How can a nanobody grip a surface where greasy side chains sit among charges and hydrogen-bonding groups? It has to cover the nonpolar patches while replacing the water it strips from their polar neighbours. That is the problem posed by the helices and loops of this target, a barstar (barnase inhibitor) domain-containing protein from Pontibacter.

Target sequence: MPVFQNTPEEWQRLDWSILQNGYTCLYSRPEFLIIDISWFRKERYRVMEFDCSRWAEEQKMHDELKQKLRFPDTYASNFGALKESLKEITVTGKGMVLVLHHFDTVEKETAQILLDILSKASQWHLLLGERLLTLLQVDDPQITYEPVGARPIAWNPHEWLDIP

Starting nanobody: QVQLQESGGGLVQPGGSLRLSCAASGFTFIKAYMYWVRQAPEKGLEWVSVIEPDSDTAYYADSVKGRFTVSRDNAKNTLYLQMNSLKPEDAAQYYCAKAGPYYYPGSRNVRGQGTQVTVSS

All structures, and all verdicts on whether binding rises, falls or holds, are computed rather than measured. Each candidate is made from and compared with the best design so far, called the parent sequence. Edits are always in the binder, and numbering is sequential along each chain, not by an antibody scheme.

## Positions 100, 101 and 106

What follows from p.Gly100Leu, p.Pro101Arg and p.Gly106Ile in CDR3, the third binding loop? The Gly100 backbone hydrogen-bonds to target His158, Pro101 grazes that histidine, and Gly106 has no steady partner.

Result: The candidate is less likely to bind, by the model, which cannot place it reliably. Three larger side chains may disturb the loop, but none can be singled out.

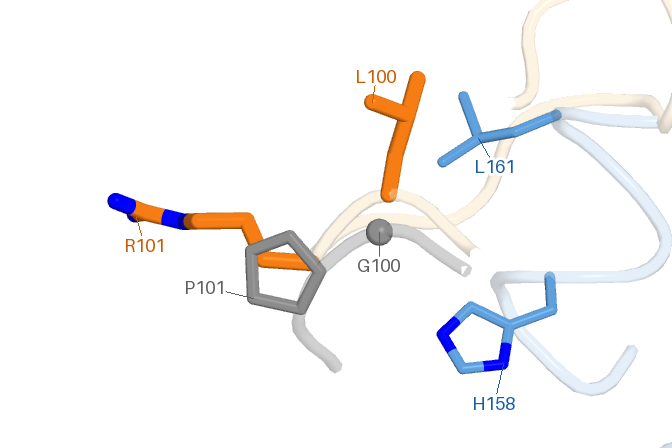
The edits p.Pro101Arg and p.Gly100Leu are overlaid near target His158 and Leu161, with old side chains gray, new ones orange and target residues blue. These views use one predicted model apiece and draw its polar contacts as dashes; the text counts only contacts that most of the models share.

## Positions 59, 99 and 100

How do p.Tyr59Arg in CDR2 and p.Ala99Leu and p.Gly100Tyr in CDR3 fare? Tyr59 lies against target Ile34, Ile35 and Ser38, hydrogen-bonding to the serine, while Ala99 and Gly100 meet target His158.

Result: The predicted effect is negative. No dependable complex emerges, so charge beside the isoleucines and crowding at the histidine are only possible causes.

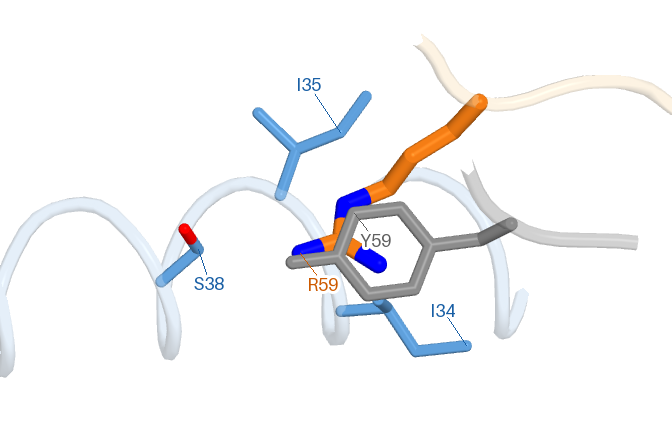
The edit p.Tyr59Arg is shown with target Ile34, Ile35 and Ser38.

## Positions 100, 103 and 104

What do p.Gly100Pro, p.Tyr103Asp and p.Tyr104Lys do to CDR3? Gly100 bonds to target His158, Tyr103 rests on target Trp11, and Tyr104 makes no lasting contact.

Result: This candidate is expected to be a much stronger binder and becomes the parent sequence. Pro100 presses against target His158, while Asp103 and Lys104 brush target Gln12. The nanobody shifts, and its Tyr33 gains hydrogen bonds to target Ser38 and the Trp39 backbone, although binder Asp54 loses its salt bridge to target Lys42. Proline may stiffen the loop in a useful shape, but the three edits share the credit.

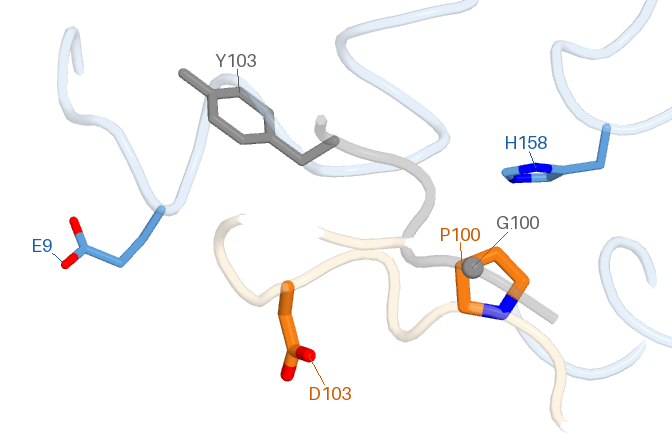
The edits p.Tyr103Asp and p.Gly100Pro are overlaid near target Glu9 and His158.

## Positions 33, 100 and 109

What about p.Tyr33Phe in CDR1, with p.Pro100Gly and p.Asn109Asp in CDR3? Tyr33 touches target Ile35 and bonds to Ser38 and Trp39. Pro100 meets target His158, and Asn109 contacts target Leu161 and hydrogen-bonds to Asp162.

Result: The combination is expected to reduce affinity. Phe33 still packs against the helix but lacks the hydroxyl for hydrogen bonding. Gly100 has no steady contact, and Asp109 touches target His158 and Leu161 without bonding to Asp162. Lost bonds and a looser loop could both contribute.

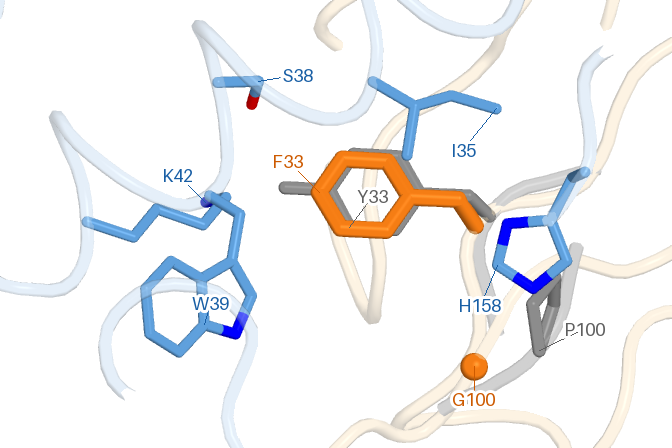
The edits p.Tyr33Phe and p.Pro100Gly appear with target Ile35, Ser38, Trp39 and His158.

## Position 99

What happens with p.Ala99Pro alone? This CDR3 alanine only just reaches target Ile35.

Result: The edit is expected to enhance affinity and joins the parent sequence. Pro99 sits against both target Ile35 and His158, linking a helix and a loop. Binder Pro100 gains a backbone hydrogen bond to that histidine and contact with target Leu161, though a few contacts elsewhere lapse. The ring probably adds nonpolar surface while restraining the backbone.

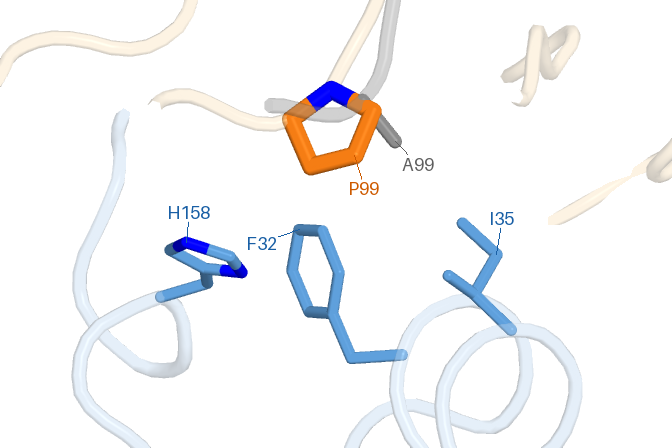
The edit p.Ala99Pro is shown with target Phe32, Ile35 and His158.

## Position 52

How does the shorter acid of p.Glu52Asp fare in CDR2? Glu52 lies along target Ser38 and Lys42, with a hydrogen bond to the first and a salt bridge to the second.

Result: The predicted effect is strongly negative. Asp52 keeps the salt bridge but loses the hydrogen bond and packing, suggesting that reach matters as well as charge.

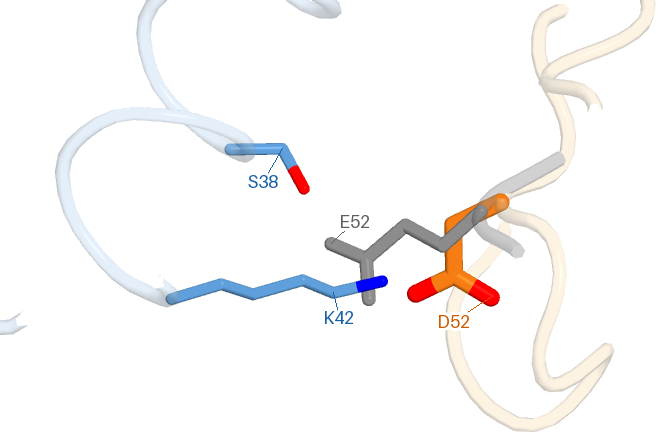
The edit p.Glu52Asp is shown with target Ser38 and Lys42.

## Positions 50, 99 and 100

What comes of p.Val50Met, p.Pro99Leu and p.Pro100Tyr? Val50 in CDR2 contacts target Glu31, Ile34 and Ile35, and the prolines together cover target Ile35, His158 and Leu161.

Result: By the model, the candidate is far less likely to bind, and it has no trustworthy placement. Larger side chains may overfill a close-fitting region while the loop loses its rigidity.

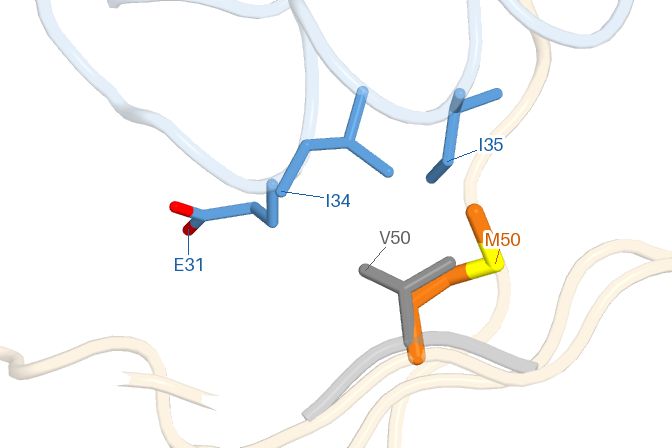
The edit p.Val50Met is overlaid near target Glu31, Ile34 and Ile35.

## Positions 33, 35 and 101

What if p.Tyr33Phe and p.Tyr35Leu in CDR1 accompany p.Pro101Tyr? Tyr33 bonds to target Ser38 and Trp39, Tyr35 rests on target Glu31 and Phe32, and Pro101 skims target His158.

Result: A much weaker binder is expected. The nanobody moves, Phe33 packs without hydrogen bonds, and Leu35 trades target Phe32 for Ile35. Tyr101 settles against target His158, but binder Pro100 loses its bond there. The added ring apparently cannot make up for these losses.

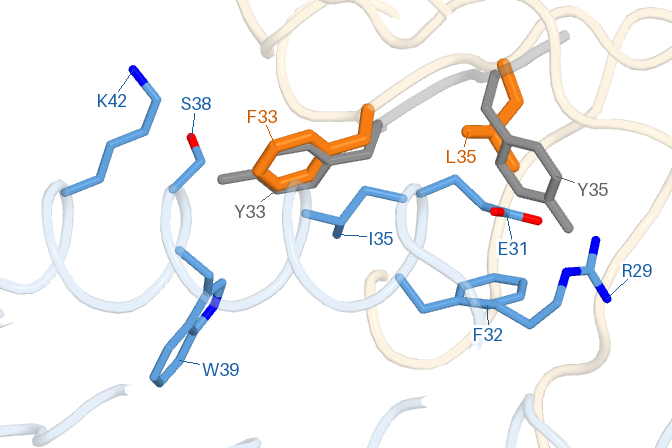
The edits p.Tyr33Phe and p.Tyr35Leu appear with target Glu31, Phe32, Ile35, Ser38 and Trp39.

## Position 103

What does p.Asp103Val do? In the parent sequence, this CDR3 aspartate now lies against target Trp11 and Gln12.

Result: It is expected to reduce affinity sharply. Val103 merely grazes target Ser17, binder Pro100 loses its hydrogen bond, and binder Glu52 loses its packing. A branched, nonpolar residue here may reshape the loop and unsettle distant contacts.

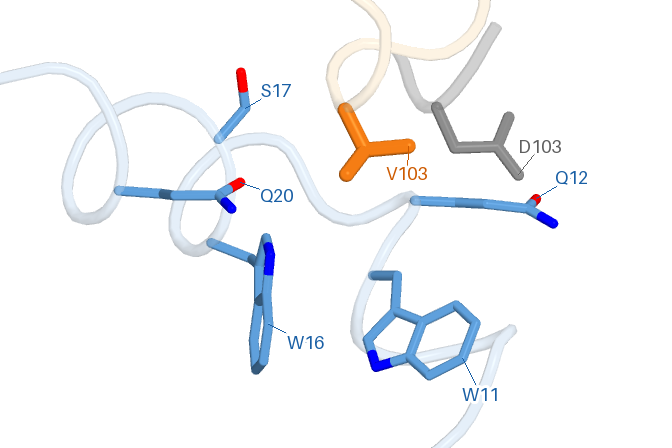
The edit p.Asp103Val is shown with target Trp11, Gln12 and Ser17.

## Position 52 again

What happens when p.Glu52Gly removes the side chain that engages target Ser38 and Lys42?

Result: Binding becomes far less likely, by the model. Gly52 scarcely reaches target Ile35, and the nanobody repositions. Binder Asp56 takes up a salt bridge with target Lys42, while binder Tyr33 exchanges its bonds to target Ser38 and Trp39 for one to Asp36. Again, pairing the lysine with an acid seems insufficient.

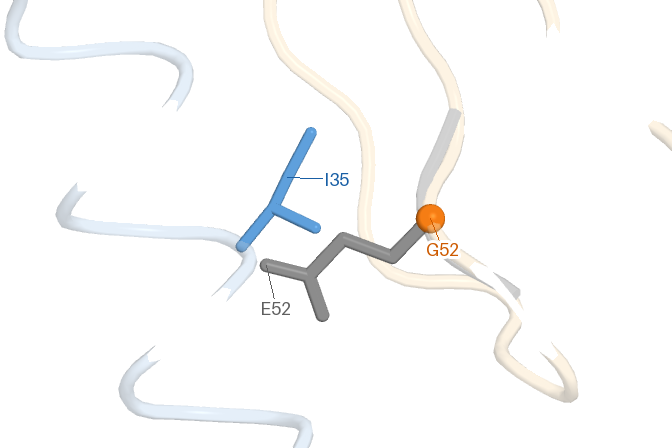
The edit p.Glu52Gly is overlaid near target Ile35.

## Position 102

How does p.Tyr102Lys fare? This CDR3 tyrosine nestles against target Leu14, Pro157 and His158 and hydrogen-bonds to Asp36.

Result: The predicted effect is large and negative, with no credible binding arrangement. Lysine could in principle pair with the aspartate, but a flexible chain probably cannot replace the broad ring.

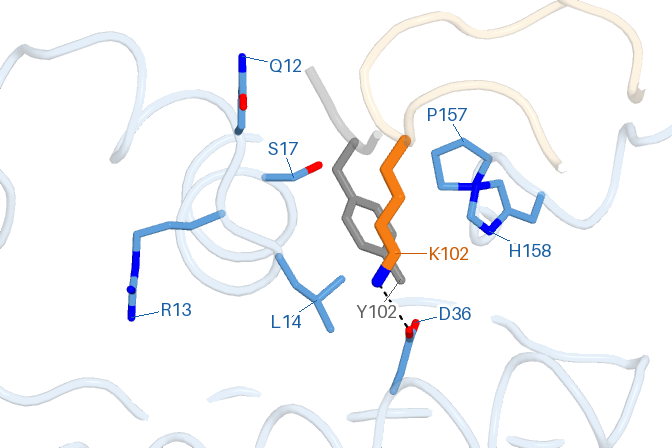
The edit p.Tyr102Lys is shown with target Leu14, Asp36, Pro157 and His158.

## Positions 33, 50 and 99

What do the larger residues of p.Tyr33Trp, p.Val50Leu and p.Pro99Tyr bring? All three old residues touch target Ile35. Tyr33 also bonds to target Ser38 and Trp39, Val50 meets target Glu31 and Ile34, and Pro99 meets target His158.

Result: The candidate is expected to be a weaker binder. Tyr99 adds contact with target Phe32, but Trp33 makes neither hydrogen bond and Leu50 loses target Glu31. Binder Glu52 also loses its bond to target Ser38. The bulk fits, seemingly at the expense of polar contacts.

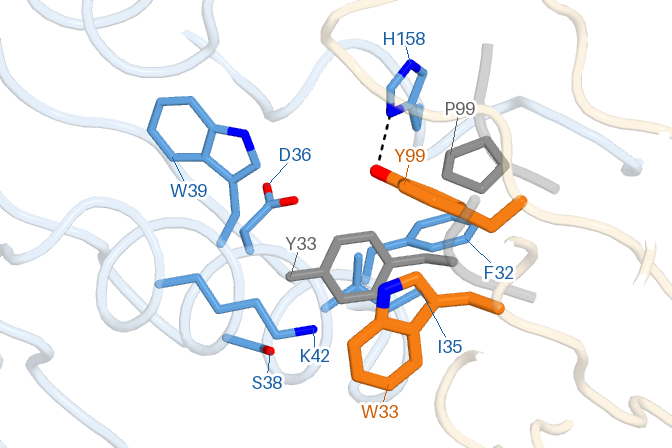
The edits p.Pro99Tyr and p.Tyr33Trp appear with target Phe32, Ile35, Ser38 and His158.

## Positions 99, 100 and 107

What about p.Pro99Asn, p.Pro100Tyr and p.Ser107Leu in CDR3? The prolines span target Ile35, His158 and Leu161, and Ser107 lightly touches that leucine.

Result: Together they are expected to reduce affinity greatly, and the model settles on no complex. Losing both prolines may leave the loop poorly shaped for this surface.

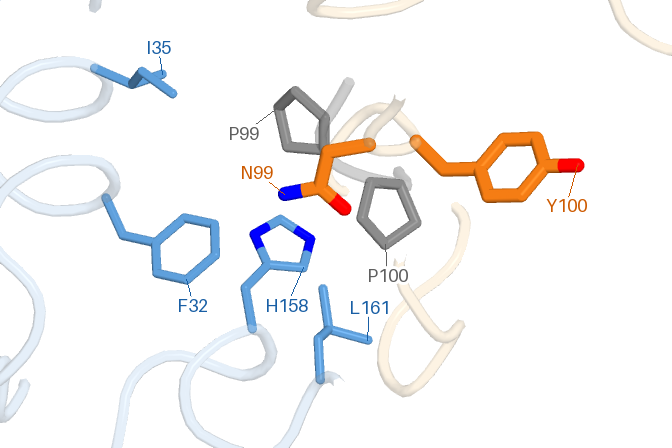
The edits p.Pro99Asn and p.Pro100Tyr appear with target Phe32, Ile35, His158 and Leu161.

## Positions 99, 100 and 103

What if p.Pro99Ala, p.Pro100Gly and p.Asp103Tyr restore three starting residues? Both prolines contact target His158, and Asp103 meets target Trp11 and Gln12.

Result: This is expected to be a far weaker binder. Ala99 and Gly100 still engage target His158, and Tyr103 touches target Gln12, but binder Tyr33 loses both hydrogen bonds. CDR3 thus seems to influence how CDR1 sits, and the retained Lys104 is not enough to hold that arrangement.

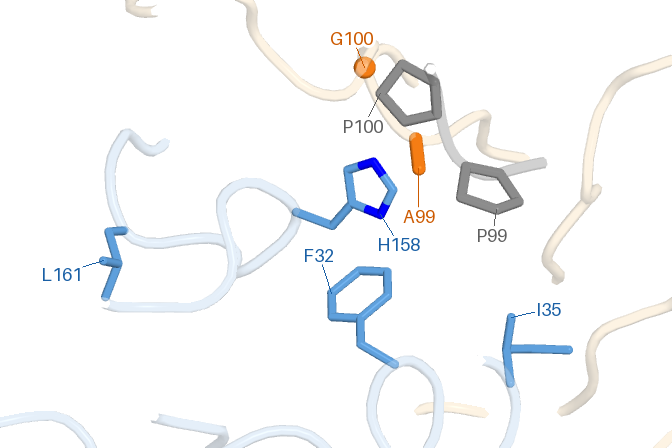
The edits p.Pro99Ala and p.Pro100Gly appear with target Phe32, Ile35, His158 and Leu161.

## Positions 33, 102 and 107

What follows from p.Tyr33Glu, p.Tyr102Thr and p.Ser107Trp? Tyr33 engages target Ile35, Ser38 and Trp39, Tyr102 engages target Leu14, Asp36, Pro157 and His158, and Ser107 brushes target Leu161.

Result: The model rates the candidate much less likely to bind and gives it no reliable position. Removing two rings that both pack and hydrogen-bond is a plausible cause, though the tryptophan may contribute.

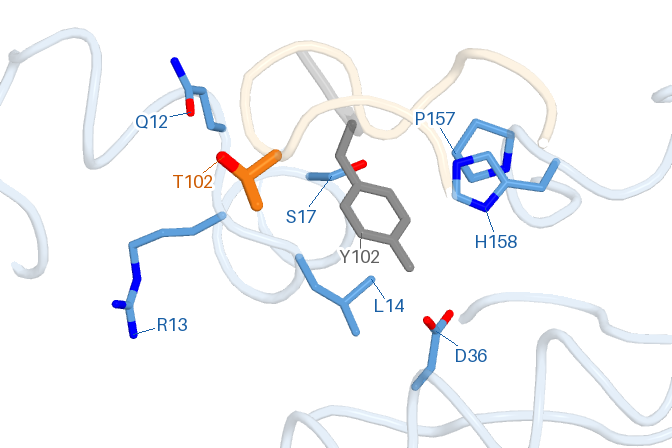
The edit p.Tyr102Thr is overlaid near target Leu14, Asp36, Pro157 and His158.

## Position 109

What does p.Asn109Ser do late in CDR3, where the asparagine leans on target Leu161?

Result: The predicted effect is strongly negative. Ser109 only skims target Leu161 and Asp162, and binder Tyr33, Val50 and Glu52 each lose a helix contact. Asparagine may help seat the nanobody, though the local change hardly explains so large an effect.

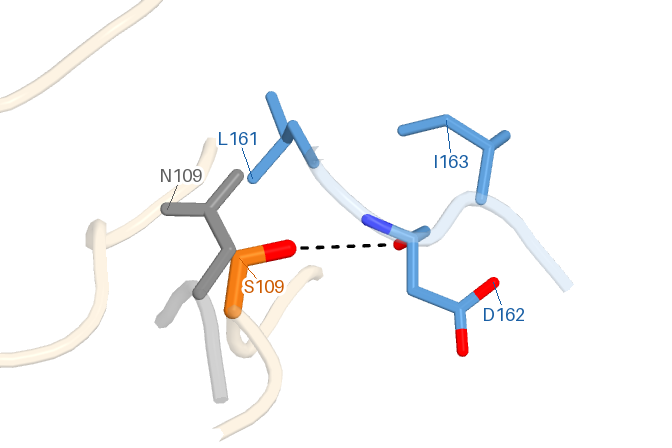
The edit p.Asn109Ser is shown with target Leu161, Asp162 and Ile163.

## Position 33

How does p.Tyr33Pro fare in CDR1? The tyrosine covers target Ile35, Ser38 and Trp39, hydrogen-bonding to the latter two.

Result: The edit is expected to reduce affinity severely, and no convincing complex is found. Proline lacks the reach and hydroxyl of tyrosine and may also bend the loop.

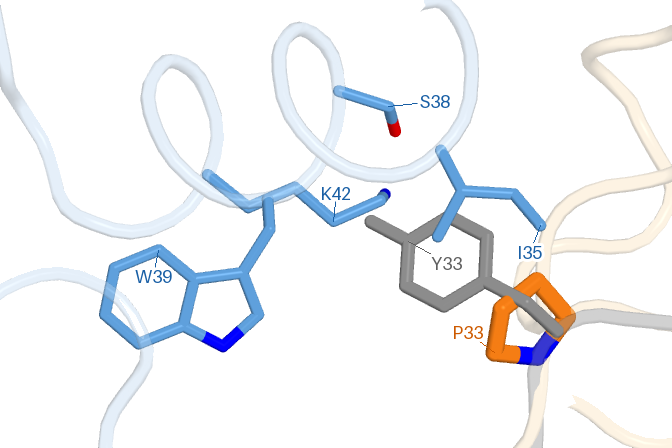
The edit p.Tyr33Pro is overlaid near target Ile35, Ser38, Trp39 and Lys42.

## What does this target want?

The best design carries p.Ala99Pro, p.Gly100Pro, p.Tyr103Asp and p.Tyr104Lys. It is expected to be a much stronger binder than the starting nanobody, and its interface is modelled with confidence.

Final sequence: QVQLQESGGGLVQPGGSLRLSCAASGFTFIKAYMYWVRQAPEKGLEWVSVIEPDSDTAYYADSVKGRFTVSRDNAKNTLYLQMNSLKPEDAAQYYCAKPPPYDKPGSRNVRGQGTQVTVSS

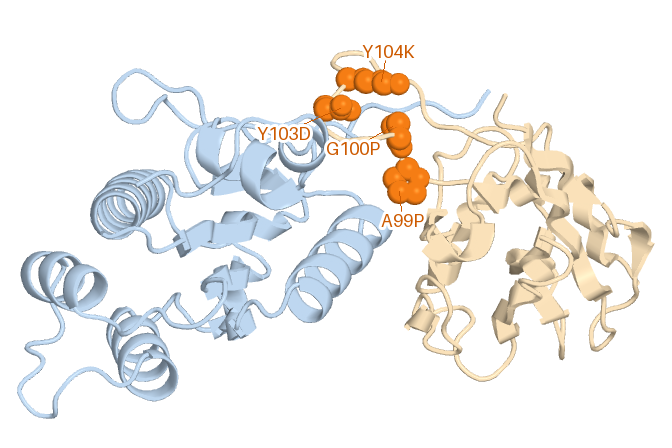
The whole final complex is shown with the target pale blue, the binder pale orange and side chains that differ from the start as orange spheres.

Along the target helix bearing Ile35, Ser38 and Lys42, the predictions favor side chains that both pack and hydrogen-bond: tyrosine at binder position 33 and the full reach of glutamate at 52. Binder Tyr35, Trp47, Val50 and Tyr59 supply the surrounding packing. Framework residues Val37, Leu45, Tyr95 and Arg111 gather around target Ile163, though no candidate tests them.

Around target His158, the predictions favor compact, rigid prolines at binder positions 99 and 100 and a tyrosine at 102 that reaches target Asp36. They also prefer aspartate to valine at binder position 103, and asparagine to serine at 109. They weigh against shortening Glu52, replacing Tyr33 or Tyr102, and placing a bulky residue at 100, although that last change appears only alongside other edits.